Side-chain swaps in a minibinder against a Reichenbachiella HPt domain

Target, an HPt domain-containing protein from an unclassified Reichenbachiella: MMNLNYFNTLFPNQPEIIETVIDLTISEFPQFKRDVKRCVKKVDKVGLKKLAHKWQYTAKILGINEVWNNLDAFRECEKLGERRIKQLTTSVITQLEVVVDKLHELRVSA

Starting binder, 65 residues: MPISEAEQRRILRDALRQVLVSDDLDDDDEEIRIIEAAIEALPGSEAEESAERILEFVEEMREEQ

Backbone model:
């Protein structure tokens, strides 16, 4: 799922940057879960687009294509029905929970 | 006085945090300005090169989005 080839091309020999990205992803994911659920509940489409924009950066750096693609669909959330938005939300959260668990393992073993 | 290595890392981390996580940015160009400010704070350092690569990343992301 996660692939660091893009990161290593962009930031050769700079492990401090990937360490920072990992730490930020771990620390900020609980707030992302709360925020995206709140935006779905309140039908806050502007908020969903902002969250998608920011987390697509992280998805790109970590090479998580499935998360990137699901977040990309949120960028046009005005064209999506309520059921599709909820499906995308569940998918993104579930996928990021798996990623965050793996990131915890990387930080412990580093 | 020269900026310490620890302070250089803090500046870079703060810039990266604002770009990747902060949701209070109202202007698409603000991400660019944040990184440019970090570059100006880090002249002649290894951290400056890292900040310049972050800028390249953000510019590429804006073209994809």

The site is mostly helical. Binder helix 1 runs past target Glu16, Thr20, Leu24 and Glu28, and the backbone near its end hydrogen-bonds to target Lys54. Binder helix 3 extends from target Leu10, Phe11 and Pro12 toward Tyr57, Lys60 and Trp68. All structures and binding effects described here are calculated, and only experiment could confirm them. Each variant carries swaps in the binder and is compared with the incumbent, the best design so far.

(1) p.Leu12Lys with p.Arg17Lys gives a far poorer predicted binder. In helix 1, Leu12 grazes target Ile17, while Arg17 lies against target Leu24 and forms a salt bridge with Glu28. The variant cannot be placed reliably. Lysine keeps the charge at 17 but adds one at the formerly hydrophobic position 12, which may be costly, although the swaps are not separated.

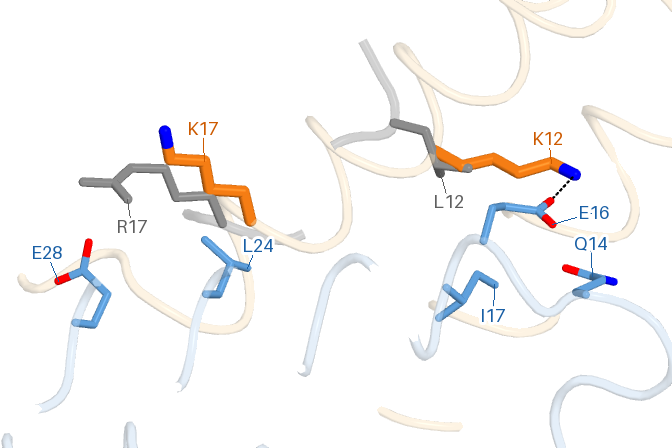
The p.Leu12Lys and p.Arg17Lys swaps near target Ile17, Leu24 and Glu28, with old side chains gray, new ones orange and target residues blue. Only one of the repeated predictions is pictured each time, with dashes for its possible hydrogen bonds; the text counts only contacts that most of the models share.

(2) p.Glu56Ile is favored by the calculation and becomes the incumbent. The helix 3 glutamate has no lasting contact with the target, whereas isoleucine rests against target Leu10. Covering that hydrophobic side chain with another plausibly explains the gain. Binder Glu64 also comes to lie against target Trp68.

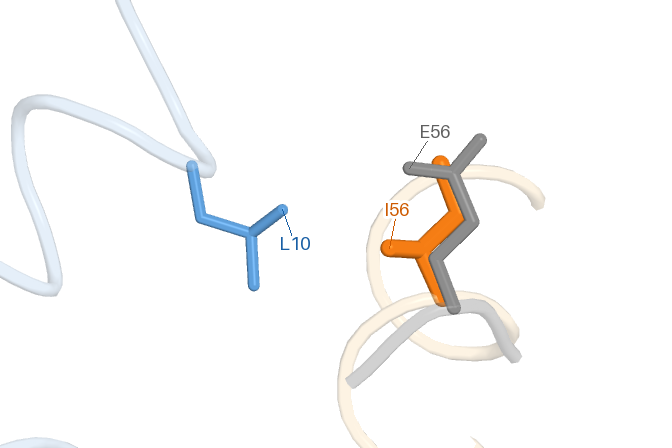
The p.Glu56Ile swap beside target Leu10.

(3) With p.Arg53Ile and p.Phe57His, computed binding goes down sharply. Binder Arg53 hydrogen-bonds to the backbone of target Leu10 and covers Phe11 and Pro12. Binder Phe57 nestles among target Tyr6, Leu10, Tyr57, Lys60 and Ile61. No dependable pose emerges for the variant. Isoleucine cannot supply that hydrogen bond, and histidine is smaller and more polar than phenylalanine, so either could be responsible.

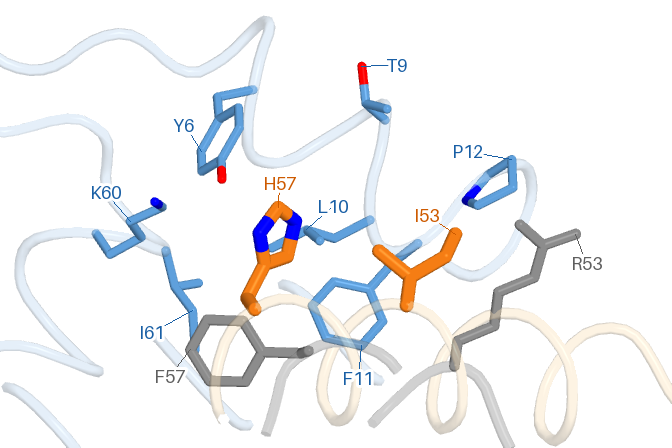
The p.Arg53Ile and p.Phe57His swaps with target Tyr6, Leu10, Phe11 and Ile61.

(4) p.Leu12Met leaves predicted binding essentially unchanged, and the incumbent stays. Methionine meets target Ile17 as leucine does, suggesting that a flexible hydrophobic side chain of similar size serves equally well. A new backbone hydrogen bond between binder Glu64 and target Arg75 brings no evident advantage.

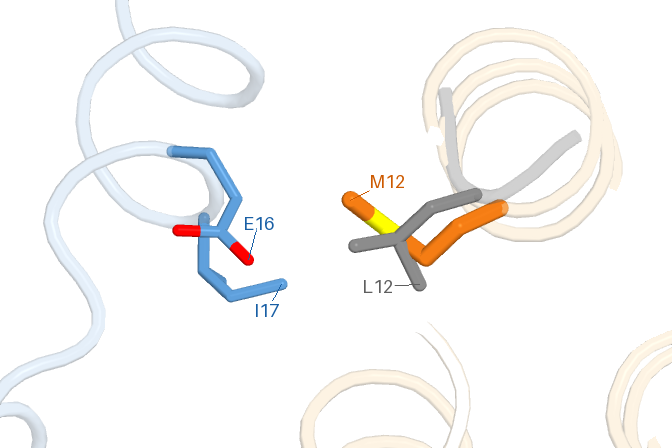
The p.Leu12Met swap near target Glu16 and Ile17.

(5) Together, p.Leu20Met and p.Ser22Gln are predicted to destabilize the complex severely. Binder Leu20 leans on the ring of target Tyr57, and Ser22, in the following loop, only brushes target Lys54. The variant's placement is uncertain. Longer side chains might disturb the neighboring backbone hydrogen bonds to Lys54, but neither swap can be singled out.

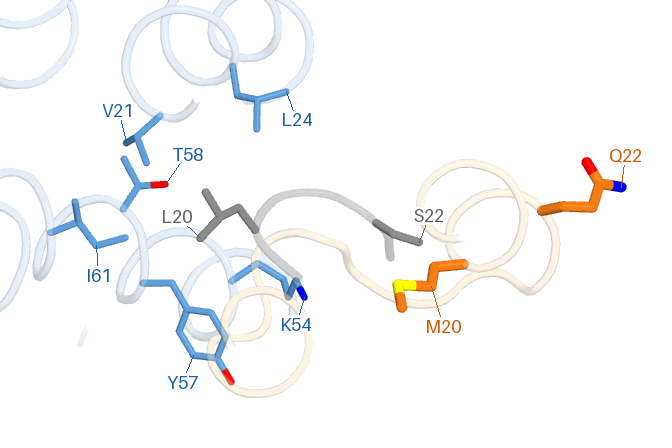
The p.Leu20Met and p.Ser22Gln variant overlaid on the incumbent's pose, near target Lys54 and Tyr57.

(6) p.Ser50Leu with p.Glu64Val comes out about level in the prediction and is not kept. Leucine at 50 exchanges serine's hydrogen bonds to target Gln14 and Glu16 for packing against Gln14, still touching Ile17. Valine at 64 retains target Trp68 but forfeits the salt bridge to Lys60. Elsewhere, binder Arg9 gains a salt bridge to target Glu16, while binder Gln18 loses its backbone bond to Lys54. Gains and losses may cancel.

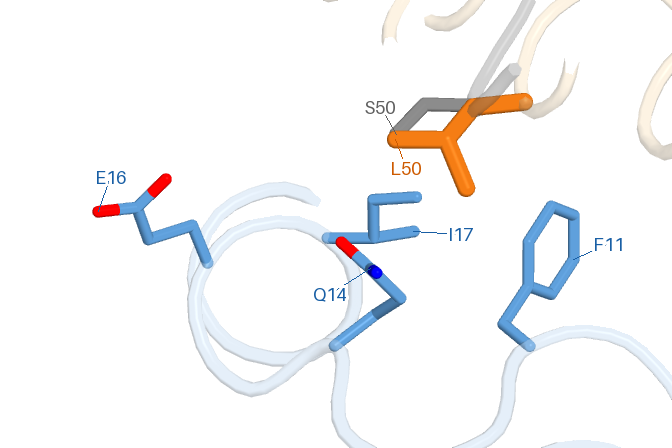
The p.Ser50Leu swap among target Phe11, Gln14, Glu16 and Ile17.

(7) The pair p.Asp23Thr and p.Glu48Leu falls far behind in the prediction, with no reliable pose. Loop residue Asp23 scarcely reaches target Lys50, and Glu48 in helix 3 has no persistent partner on the target. These contacts do not explain the loss, though an effect on the binder's own shape or charge is possible.

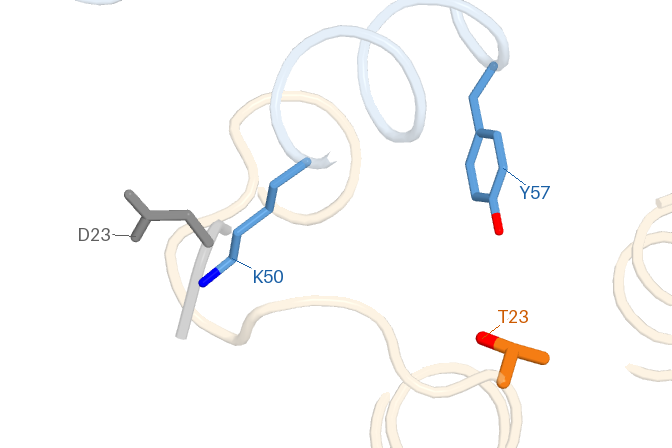
The p.Asp23Thr swap overlaid on the incumbent's pose, with target Lys50 and Tyr57.

(8) p.Arg53Asp is disfavored by the calculation. Aspartate still touches target Phe11 and finds a hydrogen bond to Gln14, but gives up Pro12 and the Leu10 backbone. Binder Arg17 also loses its salt bridge to target Glu28. Arginine probably suits this spot because it is long enough to lie across the target loop while donating a hydrogen bond.

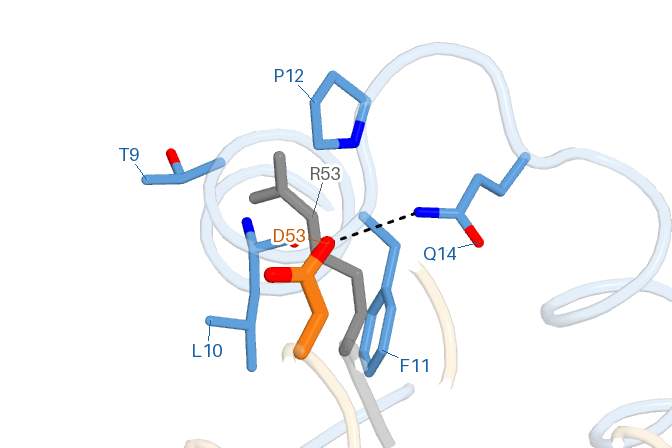
The p.Arg53Asp swap beside target Leu10, Phe11, Pro12 and Gln14.

(9) Combining p.Ile56Met and p.Glu64Asn yields a poorer predicted binder. Methionine fails to hold isoleucine's contact with target Leu10. Asparagine relinquishes target Lys60 and Trp68, making a backbone hydrogen bond to Arg75 instead, and binder Met61 also leaves Trp68. Reduced hydrophobic cover at both places is a plausible cause, with each swap's share unknown.

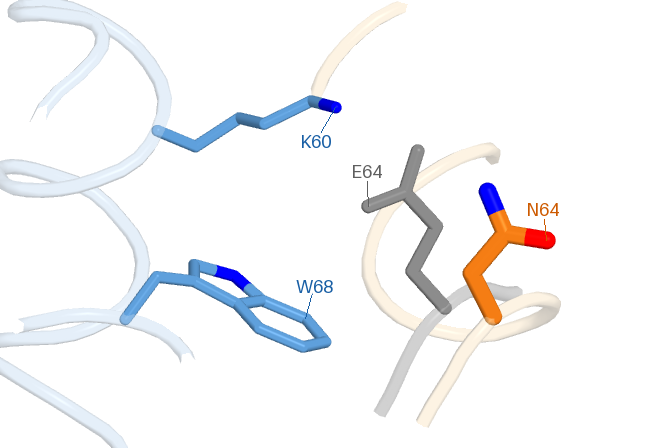
The p.Glu64Asn swap near target Lys60 and Trp68.

(10) Computed binding goes down steeply with p.Phe57Tyr. The only addition is a hydroxyl, yet the binder no longer adopts a trustworthy pose. The pocket that target Tyr6, Leu10, Tyr57, Lys60 and Ile61 form around phenylalanine apparently lacks either the room or a hydrogen-bonding partner for it.

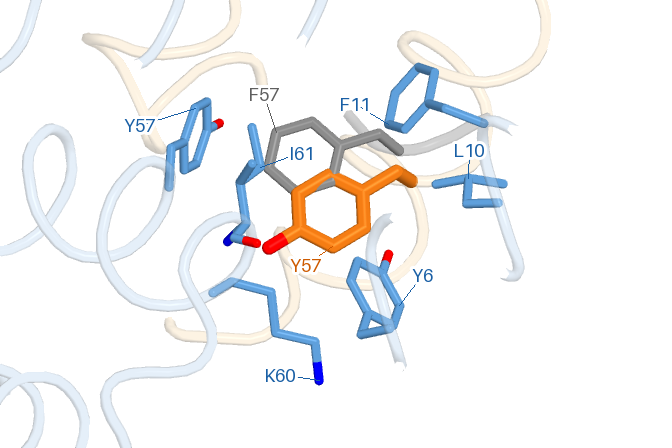
The p.Phe57Tyr variant overlaid on the incumbent's pose, among target Tyr6, Leu10, Tyr57 and Ile61.

(11) p.Glu31Val and p.Met61Phe are jointly predicted to stabilize the complex, and both enter the incumbent. In helix 2, valine abandons glutamate's salt bridge to target Lys54 and hydrogen bond to Tyr57, making only glancing contact. Phenylalanine at 61 keeps methionine's partners, target Gln56, Tyr57, Lys60 and Trp68, and adds His53. Binder Leu20, Asp26 and Val58 newly meet target Val21, Lys50 and Tyr57, respectively. A broad ring should suit these aromatic surroundings, but the credit belongs to the pair.

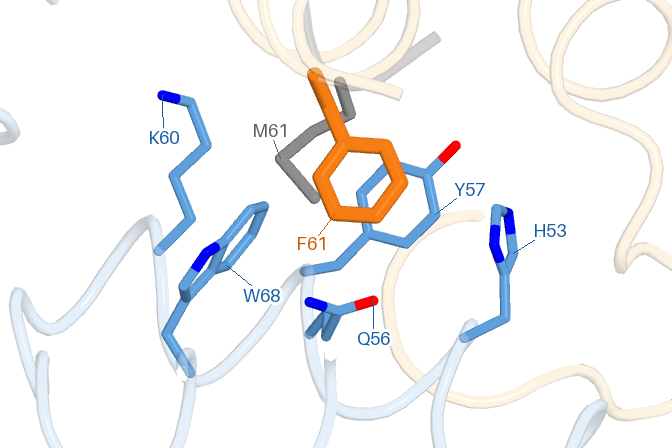
The p.Met61Phe swap among target His53, Gln56, Tyr57, Lys60 and Trp68.

(12) The calculation strongly disfavors p.Leu12Phe with p.Leu16Phe, and cannot position the variant with confidence. Binder Leu16 sits against target Ile17 and Thr20, with Leu12 at the fringe of Ile17. Both replacements remain hydrophobic, so the difficulty may be fitting bulky rings on adjacent helical turns.

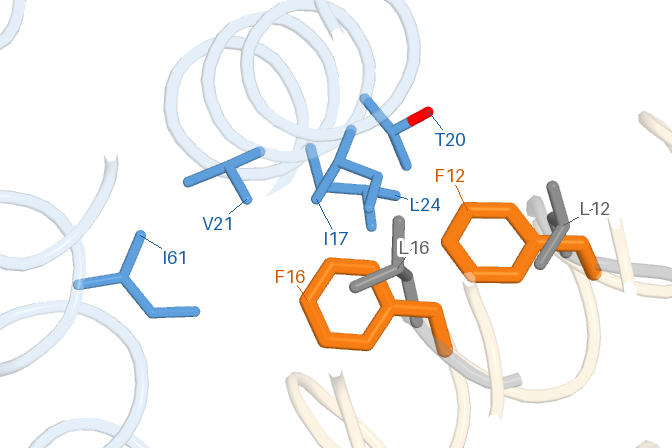
The p.Leu12Phe and p.Leu16Phe swaps facing target Ile17, Thr20 and Val21.

(13) p.Leu12Tyr with p.Phe57Val makes a much poorer predicted binder, lacking a settled pose. Valine is probably too short to fill phenylalanine's pocket between target Tyr6, Leu10 and Ile61. That fits the sensitivity seen in variant 10, although tyrosine's bulk near target Ile17 could also contribute.

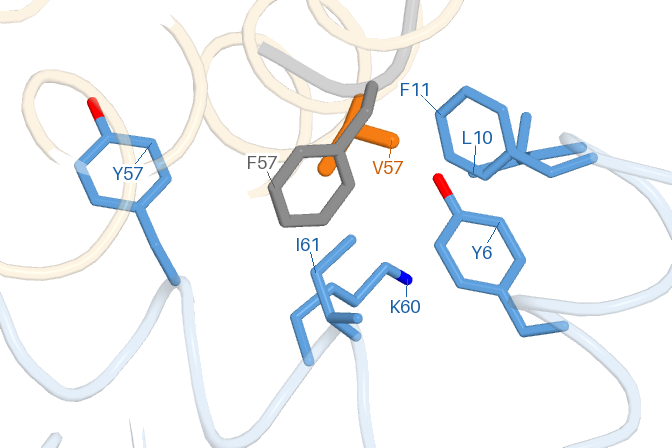
The p.Phe57Val swap amid target Tyr6, Leu10, Tyr57 and Ile61.

(14) p.Arg17Tyr with p.Glu52Arg comes out ahead in the prediction and is carried forward. Tyrosine only skims target Leu24 and Glu28, giving up arginine's packing and salt bridge, while position 52 engages the target neither before nor after. The contacts do not account for the gain, but the salt bridge is evidently dispensable in this combination.

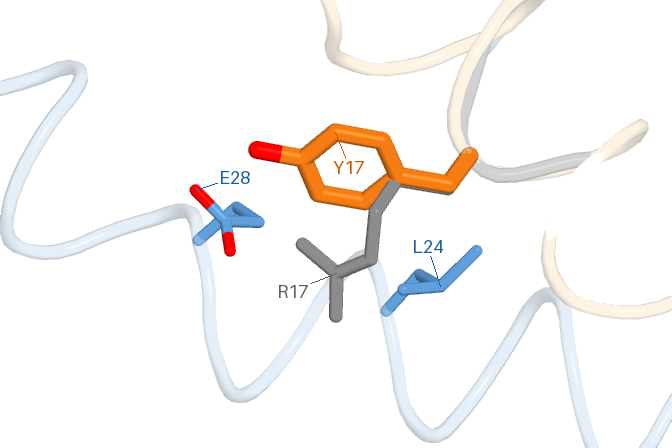
The p.Arg17Tyr swap near target Leu24 and Glu28.

(15) For p.Leu16Ala with p.Ser22His, computed binding goes down by a wide margin. Alanine loses target Thr20 and hardly reaches Ile17, while histidine, like serine, stays at the edge of target Lys54. Binder Gln18 and Val19 lose their backbone hydrogen bonds to Lys54, and binder Tyr17 and Leu20 settle against target Leu24. Helix 1 seems to shift, through either the gap at 16 or the larger loop residue.

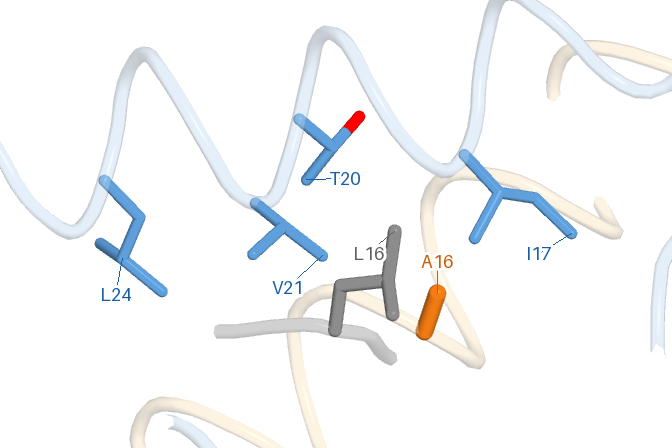
The p.Leu16Ala swap facing target Ile17, Thr20, Val21 and Leu24.

(16) p.Leu25Lys and p.Phe57Ser are predicted to destabilize the complex greatly. Loop position 25 loses its backbone hydrogen bond to target Lys54, perhaps through repulsion between the lysines. Serine touches target Leu10 and hydrogen-bonds to Tyr57, but no longer reaches Tyr6, Lys60 or Ile61. Binder Ile56 and Phe61 also release target Leu10 and Trp68, respectively. An underfilled pocket is a likely contributor, though the swaps are not tested apart.

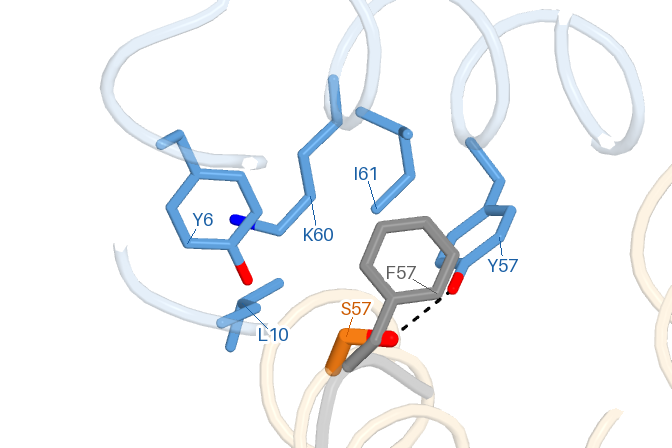
The p.Phe57Ser swap among target Tyr6, Leu10, Tyr57, Lys60 and Ile61.

The best design is variant 14, which carries p.Arg17Tyr, p.Glu31Val, p.Glu52Arg, p.Glu56Ile and p.Met61Phe. It is a far better predicted binder than the starting design, and its interface is modelled with confidence.

Final sequence: MPISEAEQRRILRDALYQVLVSDDLDDDDEVIRIIEAAIEALPGSEAEESARRILIFVEEFREEQ

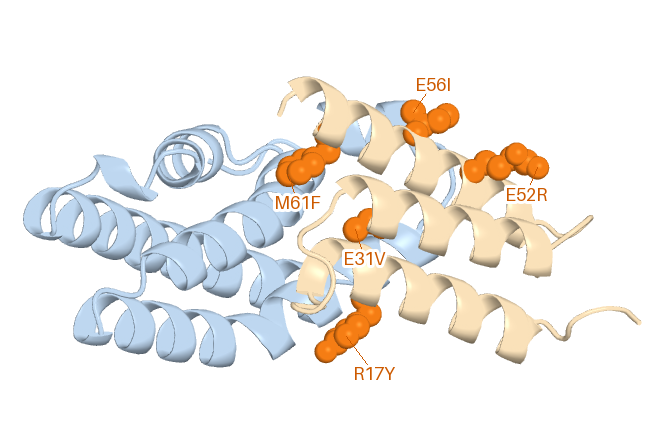
The final complex, with the target pale blue, the binder pale orange and side chains that differ from the start as orange spheres.

For this target, the predictions favor a largely hydrophobic face on binder helix 3. Phenylalanine at 57 fills the pocket around target Tyr6, Leu10, Tyr57 and Ile61, and every variant replacing it fares much worse. Isoleucine at 56 covers target Leu10, and a long hydrogen-bond donor, arginine, is preferred at 53 beside target Phe11 and Pro12. Phenylalanine at 61, favored together with valine at 31, spans target His53 to Trp68.

Along helix 1, the calculations favor medium-sized aliphatic side chains: leucine or methionine at 12, and leucine at 16 and 20. They also favor preserving the geometry that lets binder Gln18, Val19 and Leu25 hydrogen-bond to target Lys54 through their backbones. The salt bridges from binder positions 17 and 31 appear expendable. The clearest changes to avoid are a hydroxyl on the ring at 57 and a short acid at 53. Paired swaps also caution against charge or rings at 12, resizing 16, enlarging 22, and altering loop positions 23 and 25.